Mutating a minibinder against a Lokiarchaeota leucine-rich repeat protein

The target was a leucine-rich repeat domain-containing protein from Candidatus Lokiarchaeota archaeon Loki_b31.

Target sequence: MQFITYQGQKFEVSDNTLILGNHGIEKISKIIGLKGLLNLEALYLFNNKISEIRDLNNLINLEKLNLYGNKIKKIKNLYPLTKVDTLFLSENKFEEIKGLSELKNLQNLSLEDNQISEIKGLAAN

Starting minibinder: DGDGRAKVILEKKKPDDPDDPDEVTEVAVDIDFDPDDPDKATLVIELYNENGELLDEEEIEVDAEDVDDVLNDLLDEYGLTLKAILFLNQ

Co-folded model of the target and the binder:
């Protein structure tokens, strides 16, 4: 029953999962209705044009976040998403990893094909 | 944080010499933070070639605060990048 709208097209939520890959999305704020999906457990945003992680703070039940193949440089604004256990960030523009300590349930972090030259905070955060 | 196990995968997708069976193209680091001594970690470091063959394995104990430095030294030594981190806190 639940759906969101992007550029006039409806996308249904199925089994607390929303798939929005390959839609040229540049800003998460343009996904109409996303903020109301309080029970969403998986969000797939692969192969878009997203440069900034934001506007996801209401999705407190999210367990899986797929941002593969976007244009993201920094992990930020994920601190409210404490249930995330799987985070796909491969094929982005990350140069460093920080801010992971707030994702206390994180089990799988994919970072293939970024430009990460320095690891910080695995031991201390 | 400092109370579990993690596995870090470092890789080089494009080998410098694709005909060299001794070139390291992937390093797996199994990090075991001692729950009874938060200042210590045990690292098992495995070196692999392009075909997934194990070239070397080393186990070391380090100060937990030095884990980041060891990982960064491996990135620099073998020209690798970070592929994945798996957290095994069960």
């Amino acid at each position: 029953m639940q759906f969101i709208t992007y550029q006039g097209q409806k996308f249904e939520v199925s089994d607390n999962t929303l798939i929005l890959g390959n839609h040229g999305i540049e800003k998460i704020s343009k996904i109409i209705g996303l903020k109301g999906l309080l029970n969403l457990e998986a969000l797939y945003l692969f192969n878009n044009k997203i440069s900034e992680i934001r506007d996801l703070n209401n999705l407190i039940n999210l367990e899986k976040l797929n941002l593969y193949g976007n244009k993201i440089k920094k992990i930020k604004n994920l601190y409210p998403l404490t249930k995330v256990d799987t985070l796909f960030l491969s094929e982005n523009k990350f140069e460093e990893i920080k801010g992971l300590s707030e994702l206390k349930n994180l089990q799988n972090l994919s970072l293939e094909d970024n430009q990460i030259s320095e690891i910080k905070g695995l031991a201390a955060n | 944080d400092g109370d579990g196990r993690a596995k870090v995968i470092l890789e080089k997708k494009k080998p410098d010499d694709p005909d060299d069976p001794d070139e390291v193209t992937e390093v797996a680091v199994d990090i075991d933070f001692d729950p009874d001594d938060p200042d210590k970690a045990t690292l098992v470091i495995e070196l692999y070639n392009e075909n997934g063959e194990l070239l070397d394995e080393e186990e070391i104990e380090v100060d937990a605060e030095d884990v980041d430095d060891v990982l960064n030294d491996l990135l620099d030594e073998y020209g690798l990048t970070l592929k994945a981190i798996l957290f095994l806190n069960q």

All structures here were computed, and each effect reflects how a structure prediction rated the interface, with nothing measured.

The first candidate combined D68->I and N72->R in the binder's first helix, and it ranked far lower than the starting design. D68 had rested against the target's K120 and hydrogen bonded to the backbone of G121 and L122, while N72 lay against the target's E118 and I119 and bonded to the I119 backbone. The mutant could not be placed reliably on the target. An isoleucine side chain cannot make hydrogen bonds, and arginine is much longer than asparagine, so the helix may have lost its hold on this loop. The starting design remained the working design.

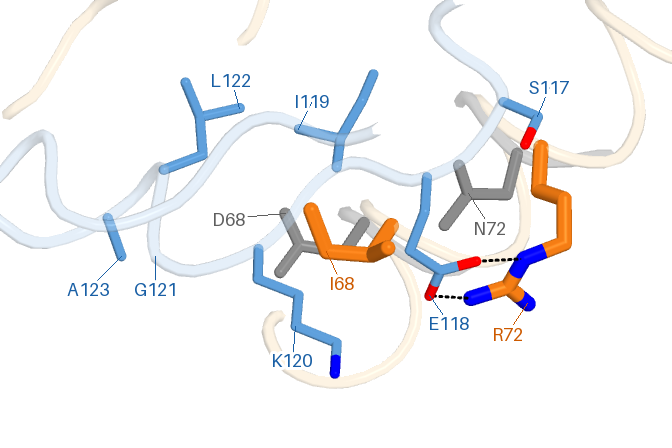
D68->I and N72->R beside target residues S117 to A123, with old side chains in gray, new ones in orange and the target in blue. Here and below, any dashes link polar atoms that lie close in one sampled model; a bond that most other predictions lack is treated as absent in the text.

With E65->F and I85->H, predicted affinity decreased sharply. E65, in the helix, had only grazed the target's A123. I85 sat in the binder's fifth strand, where its backbone paired with the target's L109 and its side chain lay against L109 and L122. No dependable complex emerged, but a polar imidazole between leucines seems a likelier cause than the change at the periphery.

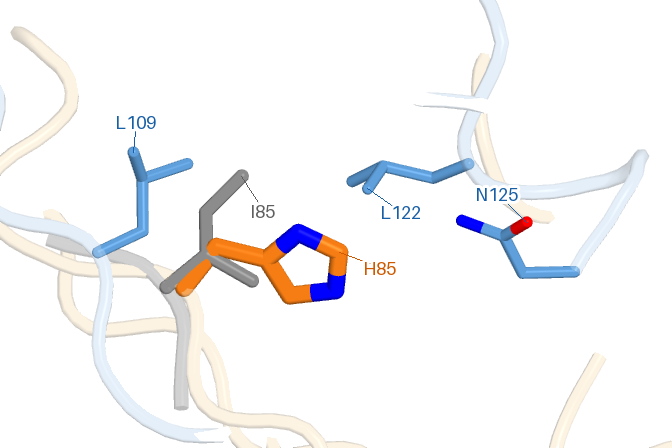
I85->H with target residues L109, L122 and N125.

T81->M together with I85->F ranked lower, again with an uncertain binding mode. T81, in the same strand, had made only marginal contact with the target's I116. Phenylalanine kept position 85 hydrophobic, which suggests that greasiness alone was insufficient and shape mattered too, although the methionine could have contributed.

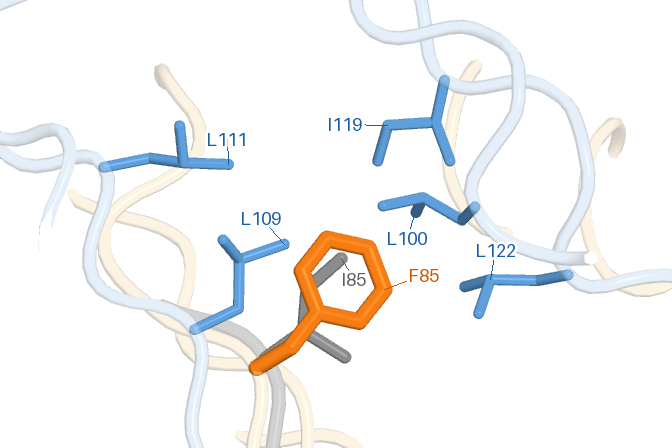
I85->F among target residues L100, L109, L111, I119 and L122.

The predicted effect of L10->D with I85->Y was strongly negative, and the binder found no settled position. L10, in the first strand, had been just within reach of the target's I119. Aspartate brought a charge near that hydrophobic residue, and tyrosine brought a large ring and a hydroxyl to the leucines that I85 had touched. Either could have been disruptive.

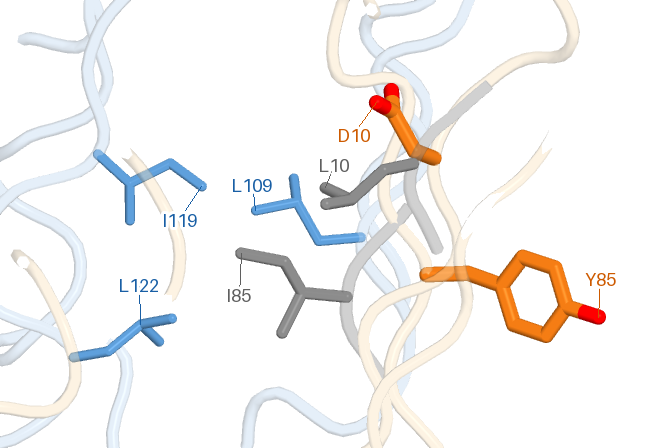
I85->Y and L10->D, laid onto the earlier design's pose, with target residues L109, I119 and L122.

The helix mutations L71->I and N72->D left predicted affinity about the same. I71 met the target's I119 just as leucine had. D72 kept the hydrogen bond to the I119 backbone but lost its packing against that residue and put a negative charge near the target's E118. The binder's L75 also shifted from I119 to S117. These near-isosteric replacements were apparently tolerated as a pair, but neither was carried forward.

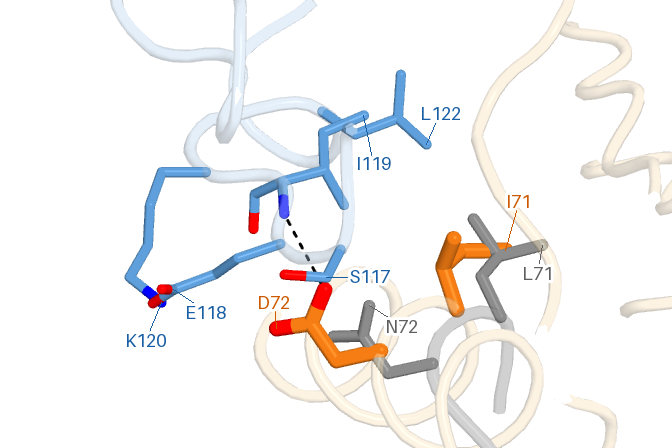
N72->D and L71->I with target residues S117 to K120 and L122.

A candidate carrying L82->Q and F87->M, both in the fifth strand, ranked far lower. L82 had nestled among the target's I97, L111, I116 and I119. F87 had covered the target's L106, Q107 and L122, with its backbone bonded to Q107. The mutant's placement was unreliable. Glutamine would bring an amide into a hydrocarbon patch and methionine would give up the flat ring, plausibly weakening both ends of the strand.

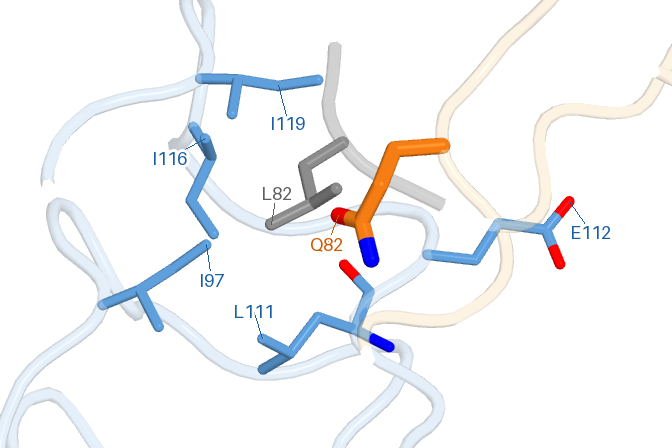
L82->Q with target residues I97, L111, E112, I116 and I119.

Predicted affinity decreased for D68->R with I85->V, and the prediction gave no trustworthy arrangement of the chains. Arginine reversed the charge beside the target's K120 and could not accept hydrogen bonds from the loop backbone as aspartate can. Valine kept the branching of isoleucine but offered less surface to the target's L109 and L122. The charge reversal looks the harsher change, though the two were not separated.

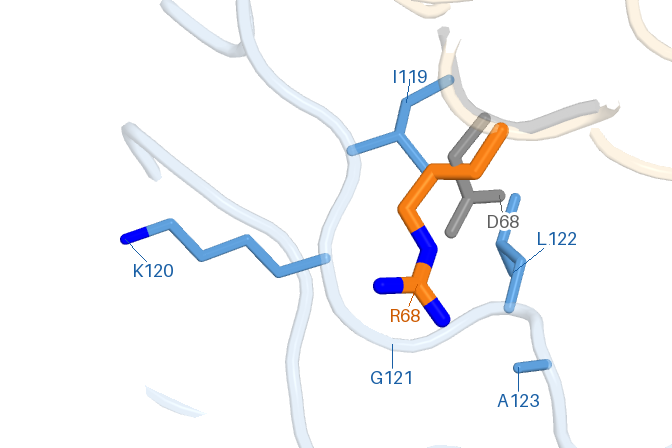
D68->R beside target residues I119 to A123.

F33->I with V67->A had an essentially neutral predicted effect. F33, in the binder's second strand, had leaned on the target's A123, and isoleucine kept no consistent contact. Helix position 67 only brushed A123, whether as valine or alanine, and the binder's L75 picked up a contact with S117. The ring against A123 therefore seemed dispensable. The working design stayed as it was.

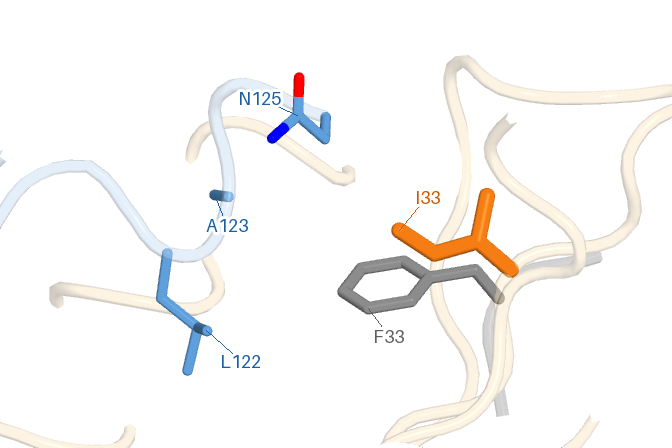
F33->I near target residues L122, A123 and N125.

G2->R and L82->R produced a large decrease in predicted affinity, with no convincing docked structure. G2 lay in a loop and had no regular contact with the target, so suspicion falls mainly on position 82. A long, charged side chain would be costly to bury among the target's I97, L111, I116 and I119, consistent with the earlier glutamine candidate.

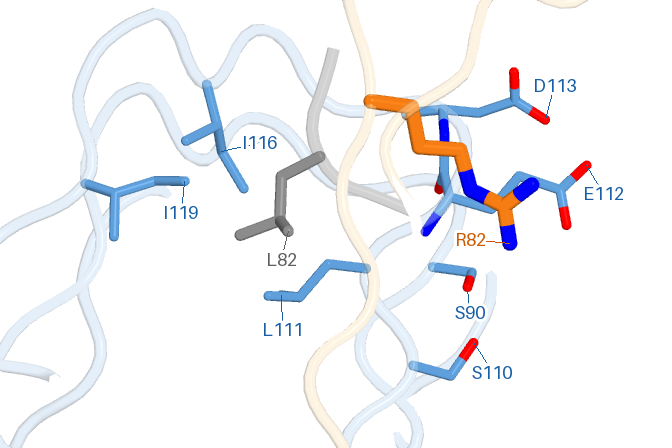
L82->R, laid onto the earlier design's pose, with target residues including L111, E112, D113, I116 and I119.

The pair L82->P and L86->K ranked far higher. Proline retained the leucine's contacts with the target's I97, L111, I116 and I119. L86 had lain against the target's N108, whereas lysine only skimmed Q107 and N108, and the binder's I85 gained a contact with L111. Such modest changes do not readily explain so large an effect. Proline may have fixed the backbone in a suitable shape while still filling the hydrophobic patch, and lysine may have been more comfortable than leucine beside polar residues. Both mutations entered the working design.

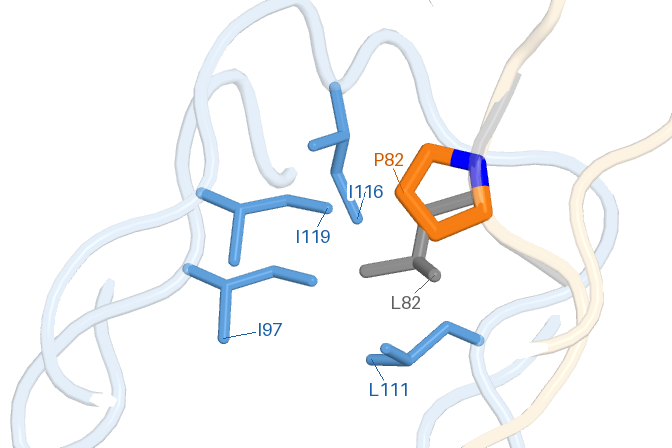
L82->P with target residues I97, L111, I116 and I119.

On that background, E11->Y with A84->E increased predicted affinity. E11, in the binder's first strand, had sat close to the like charge of the target's E112. Tyrosine instead rested against E112 and hydrogen bonded to the backbone of D113. Position 84 remained in only slight contact with the target's L109, S110 and L111, while the binder's T81 gained a hydrogen bond to the I116 backbone. Exchanging a repulsion for packing and a hydrogen bond is the most natural explanation, though E84 may have helped. Both were kept in the working design.

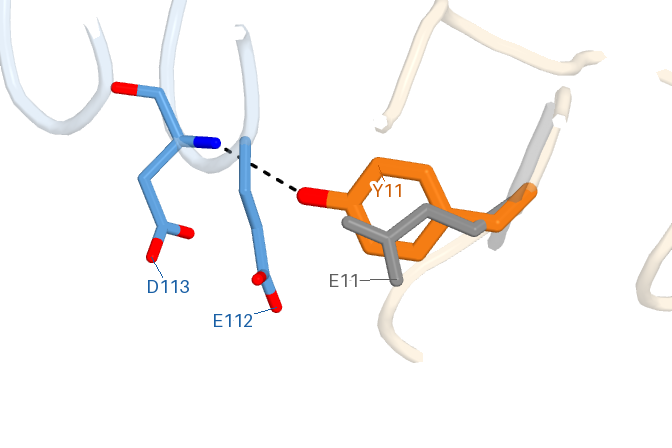
E11->Y with target residues E112 and D113.

L75->D and F87->D ranked lower than this new working design. L75, in the helix, had touched the target's S117 and I119, but aspartate hardly reached S117. D87 preserved the backbone bond to Q107 while losing the ring's contacts with L106, Q107 and L122. The binder's I85 also lost L111, and N72 lost E118. New contacts elsewhere, including the binder's V67 with L122, apparently did not make up for the missing hydrophobic surface.

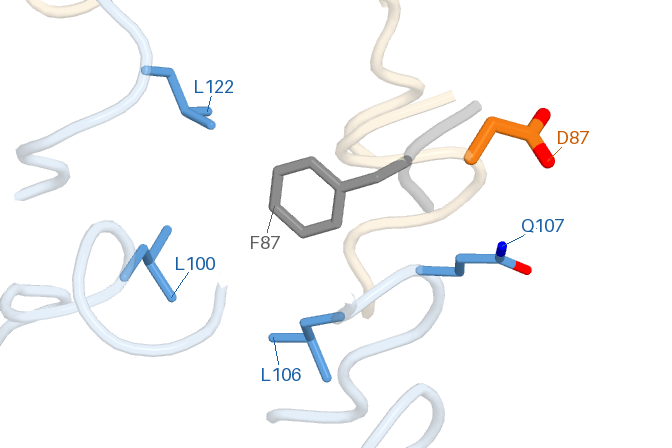
F87->D with target residues L100, L106, Q107 and L122.

For I85->L with F87->G, the predicted effect was negative. Both positions kept their backbone bonds, to the target's L109 and Q107 respectively. Leucine still met L109 but touched L122 in place of L111, and glycine left nothing to cover L106, Q107 and L122. The binder's L71 gained L122, while P82 lost L111. As in the preceding candidate, the strand pairing survived without the ring, suggesting that side-chain packing added something the backbone could not supply.

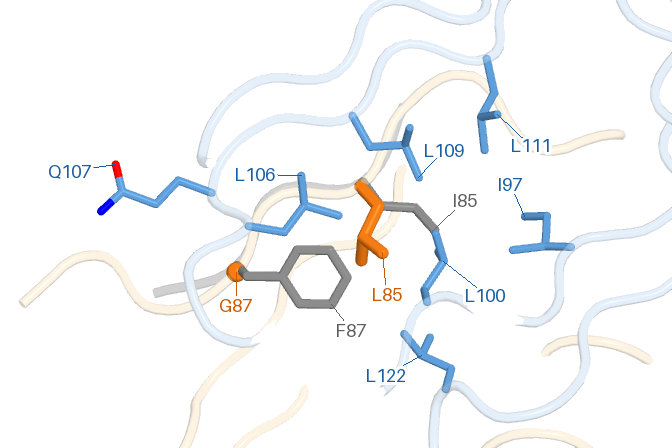
I85->L and F87->G with target residues including L106, Q107, L109, L111 and L122.

Predicted affinity also decreased with D68->E and N72->D. In the working design, D68 hydrogen bonded to the target backbone at G121, L122 and A123 and lay against K120, L122 and A123. Glutamate kept the bonds to G121 and L122 but lost A123, and its packing moved to I119 and K120. D72 still bonded to the I119 backbone, but neither it nor L75 packed against that residue any longer. Since N72->D had been tolerated in an earlier pairing, the longer acid at 68 is the likelier cause, though the background differed.

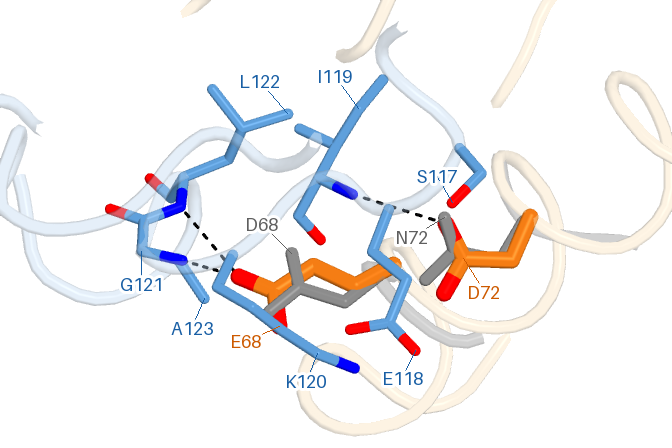
D68->E and N72->D along target residues S117 to A123.

The candidate with P82->L and E84->P ranked far lower and could not be docked with any certainty. Leucine had occupied the target's I97, L111, I116 and I119 patch in the starting design, so this was no clean test of proline at 82. Position 84 had little contact with the target, but it lay between the binder's K83 and I85, whose backbones paired with it. A proline there removes a backbone NH and could well have distorted the strand.

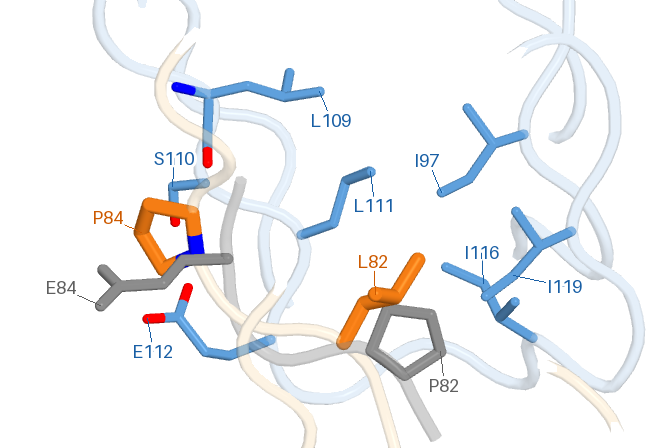
P82->L and E84->P with target residues I97, L109 to E112, I116 and I119.

N72->E with K83->I had a strongly negative predicted effect. E72 kept the bond to the target's I119 backbone and the contact with E118, but no longer packed against I119. I83 preserved the lysine's backbone bonds to L111 and E112 and still touched E112. Elsewhere, the binder's Y11 lost both E112 and its bond to D113, and D68 traded packing with L122 for I119. The mutations added an acid and removed a base opposite an acidic stretch of the target, so poorer electrostatics and the loss of the tyrosine contacts may both have counted.

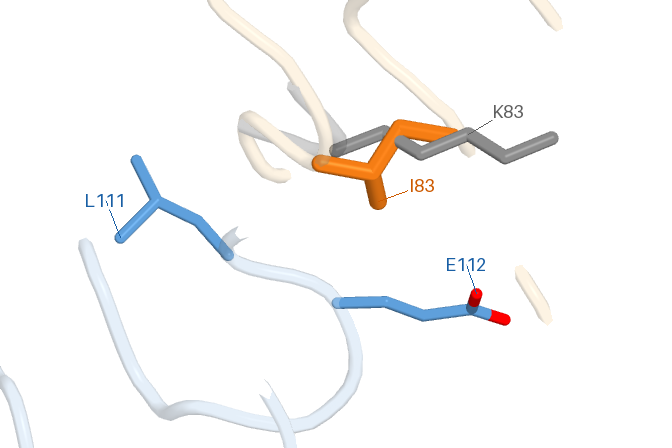
K83->I with target residues L111 and E112.

With N72->K and K83->G, the design ranked lower. K72 stayed against the target's E118 but bonded to the backbone of S117 in place of I119. G83 kept the backbone pairing with L111 and E112 and lost the side-chain contact with E112. The binder's D68, L75 and P82 also lost packing against L122, I119 and L111 respectively. A positive charge near E118 was not enough to offset what looks like a general loosening.

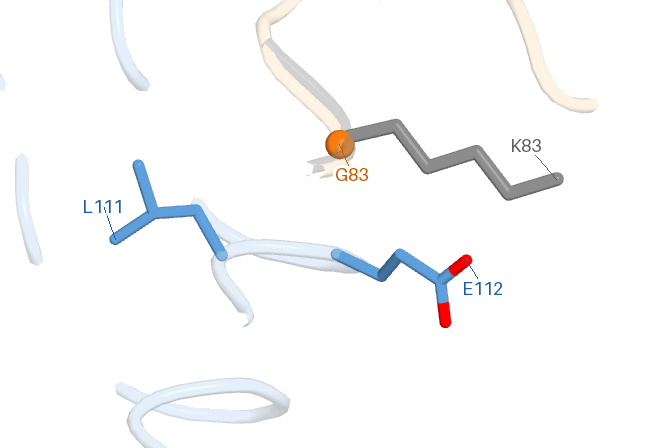
K83->G with target residues L111 and E112.

The best design overall carried E11->Y, L82->P, A84->E and L86->K. It ranked far higher than the starting design, and its interface was predicted with confidence.

Final sequence: DGDGRAKVILYKKKPDDPDDPDEVTEVAVDIDFDPDDPDKATLVIELYNENGELLDEEEIEVDAEDVDDVLNDLLDEYGLTPKEIKFLNQ

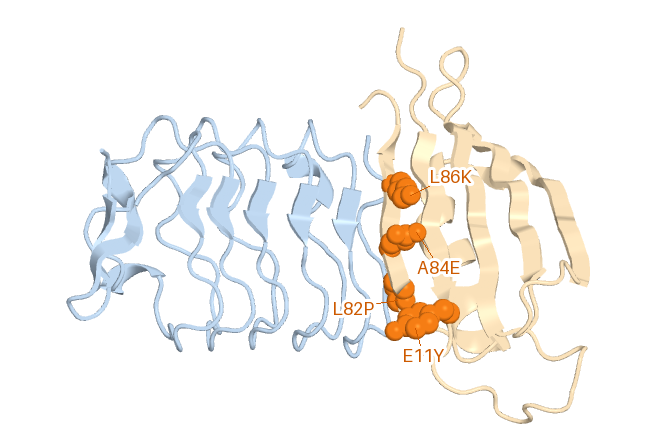
The whole final complex, with the target in pale blue, the binder in pale orange and side chains that differ from the start as orange spheres.

For this target, the predictions favor a binder strand that pairs through K83, I85 and F87 with the target backbone at E112, L111, L109 and Q107, helped by T81 bonding to I116. Its side chains should cover the neighboring hydrophobic surface, with a compact nonpolar residue at 82 against I97, L111, I116 and I119, isoleucine at 85 against L109 and L111, and phenylalanine at 87 against L106 and L122. Proline at 82 did best, in company with lysine at 86. On the helix, the predictions favor short hydrogen-bonding side chains, D68 and N72, for the target backbone from I119 to A123, with aliphatic residues at 71 and 75 against I119. Near the target's acidic E112 and D113, they favor tyrosine at 11 and lysine at 83, alongside the binder's K13, which formed a salt bridge with D113.

The changes they argue against are polar or charged residues at 82, aromatic rings at 85, loss of the ring at 87, proline at 84, longer side chains at 68 or 72, and an acid at 11 facing the target's E112. Because every mutation came with a partner, these preferences for individual positions remain inferences.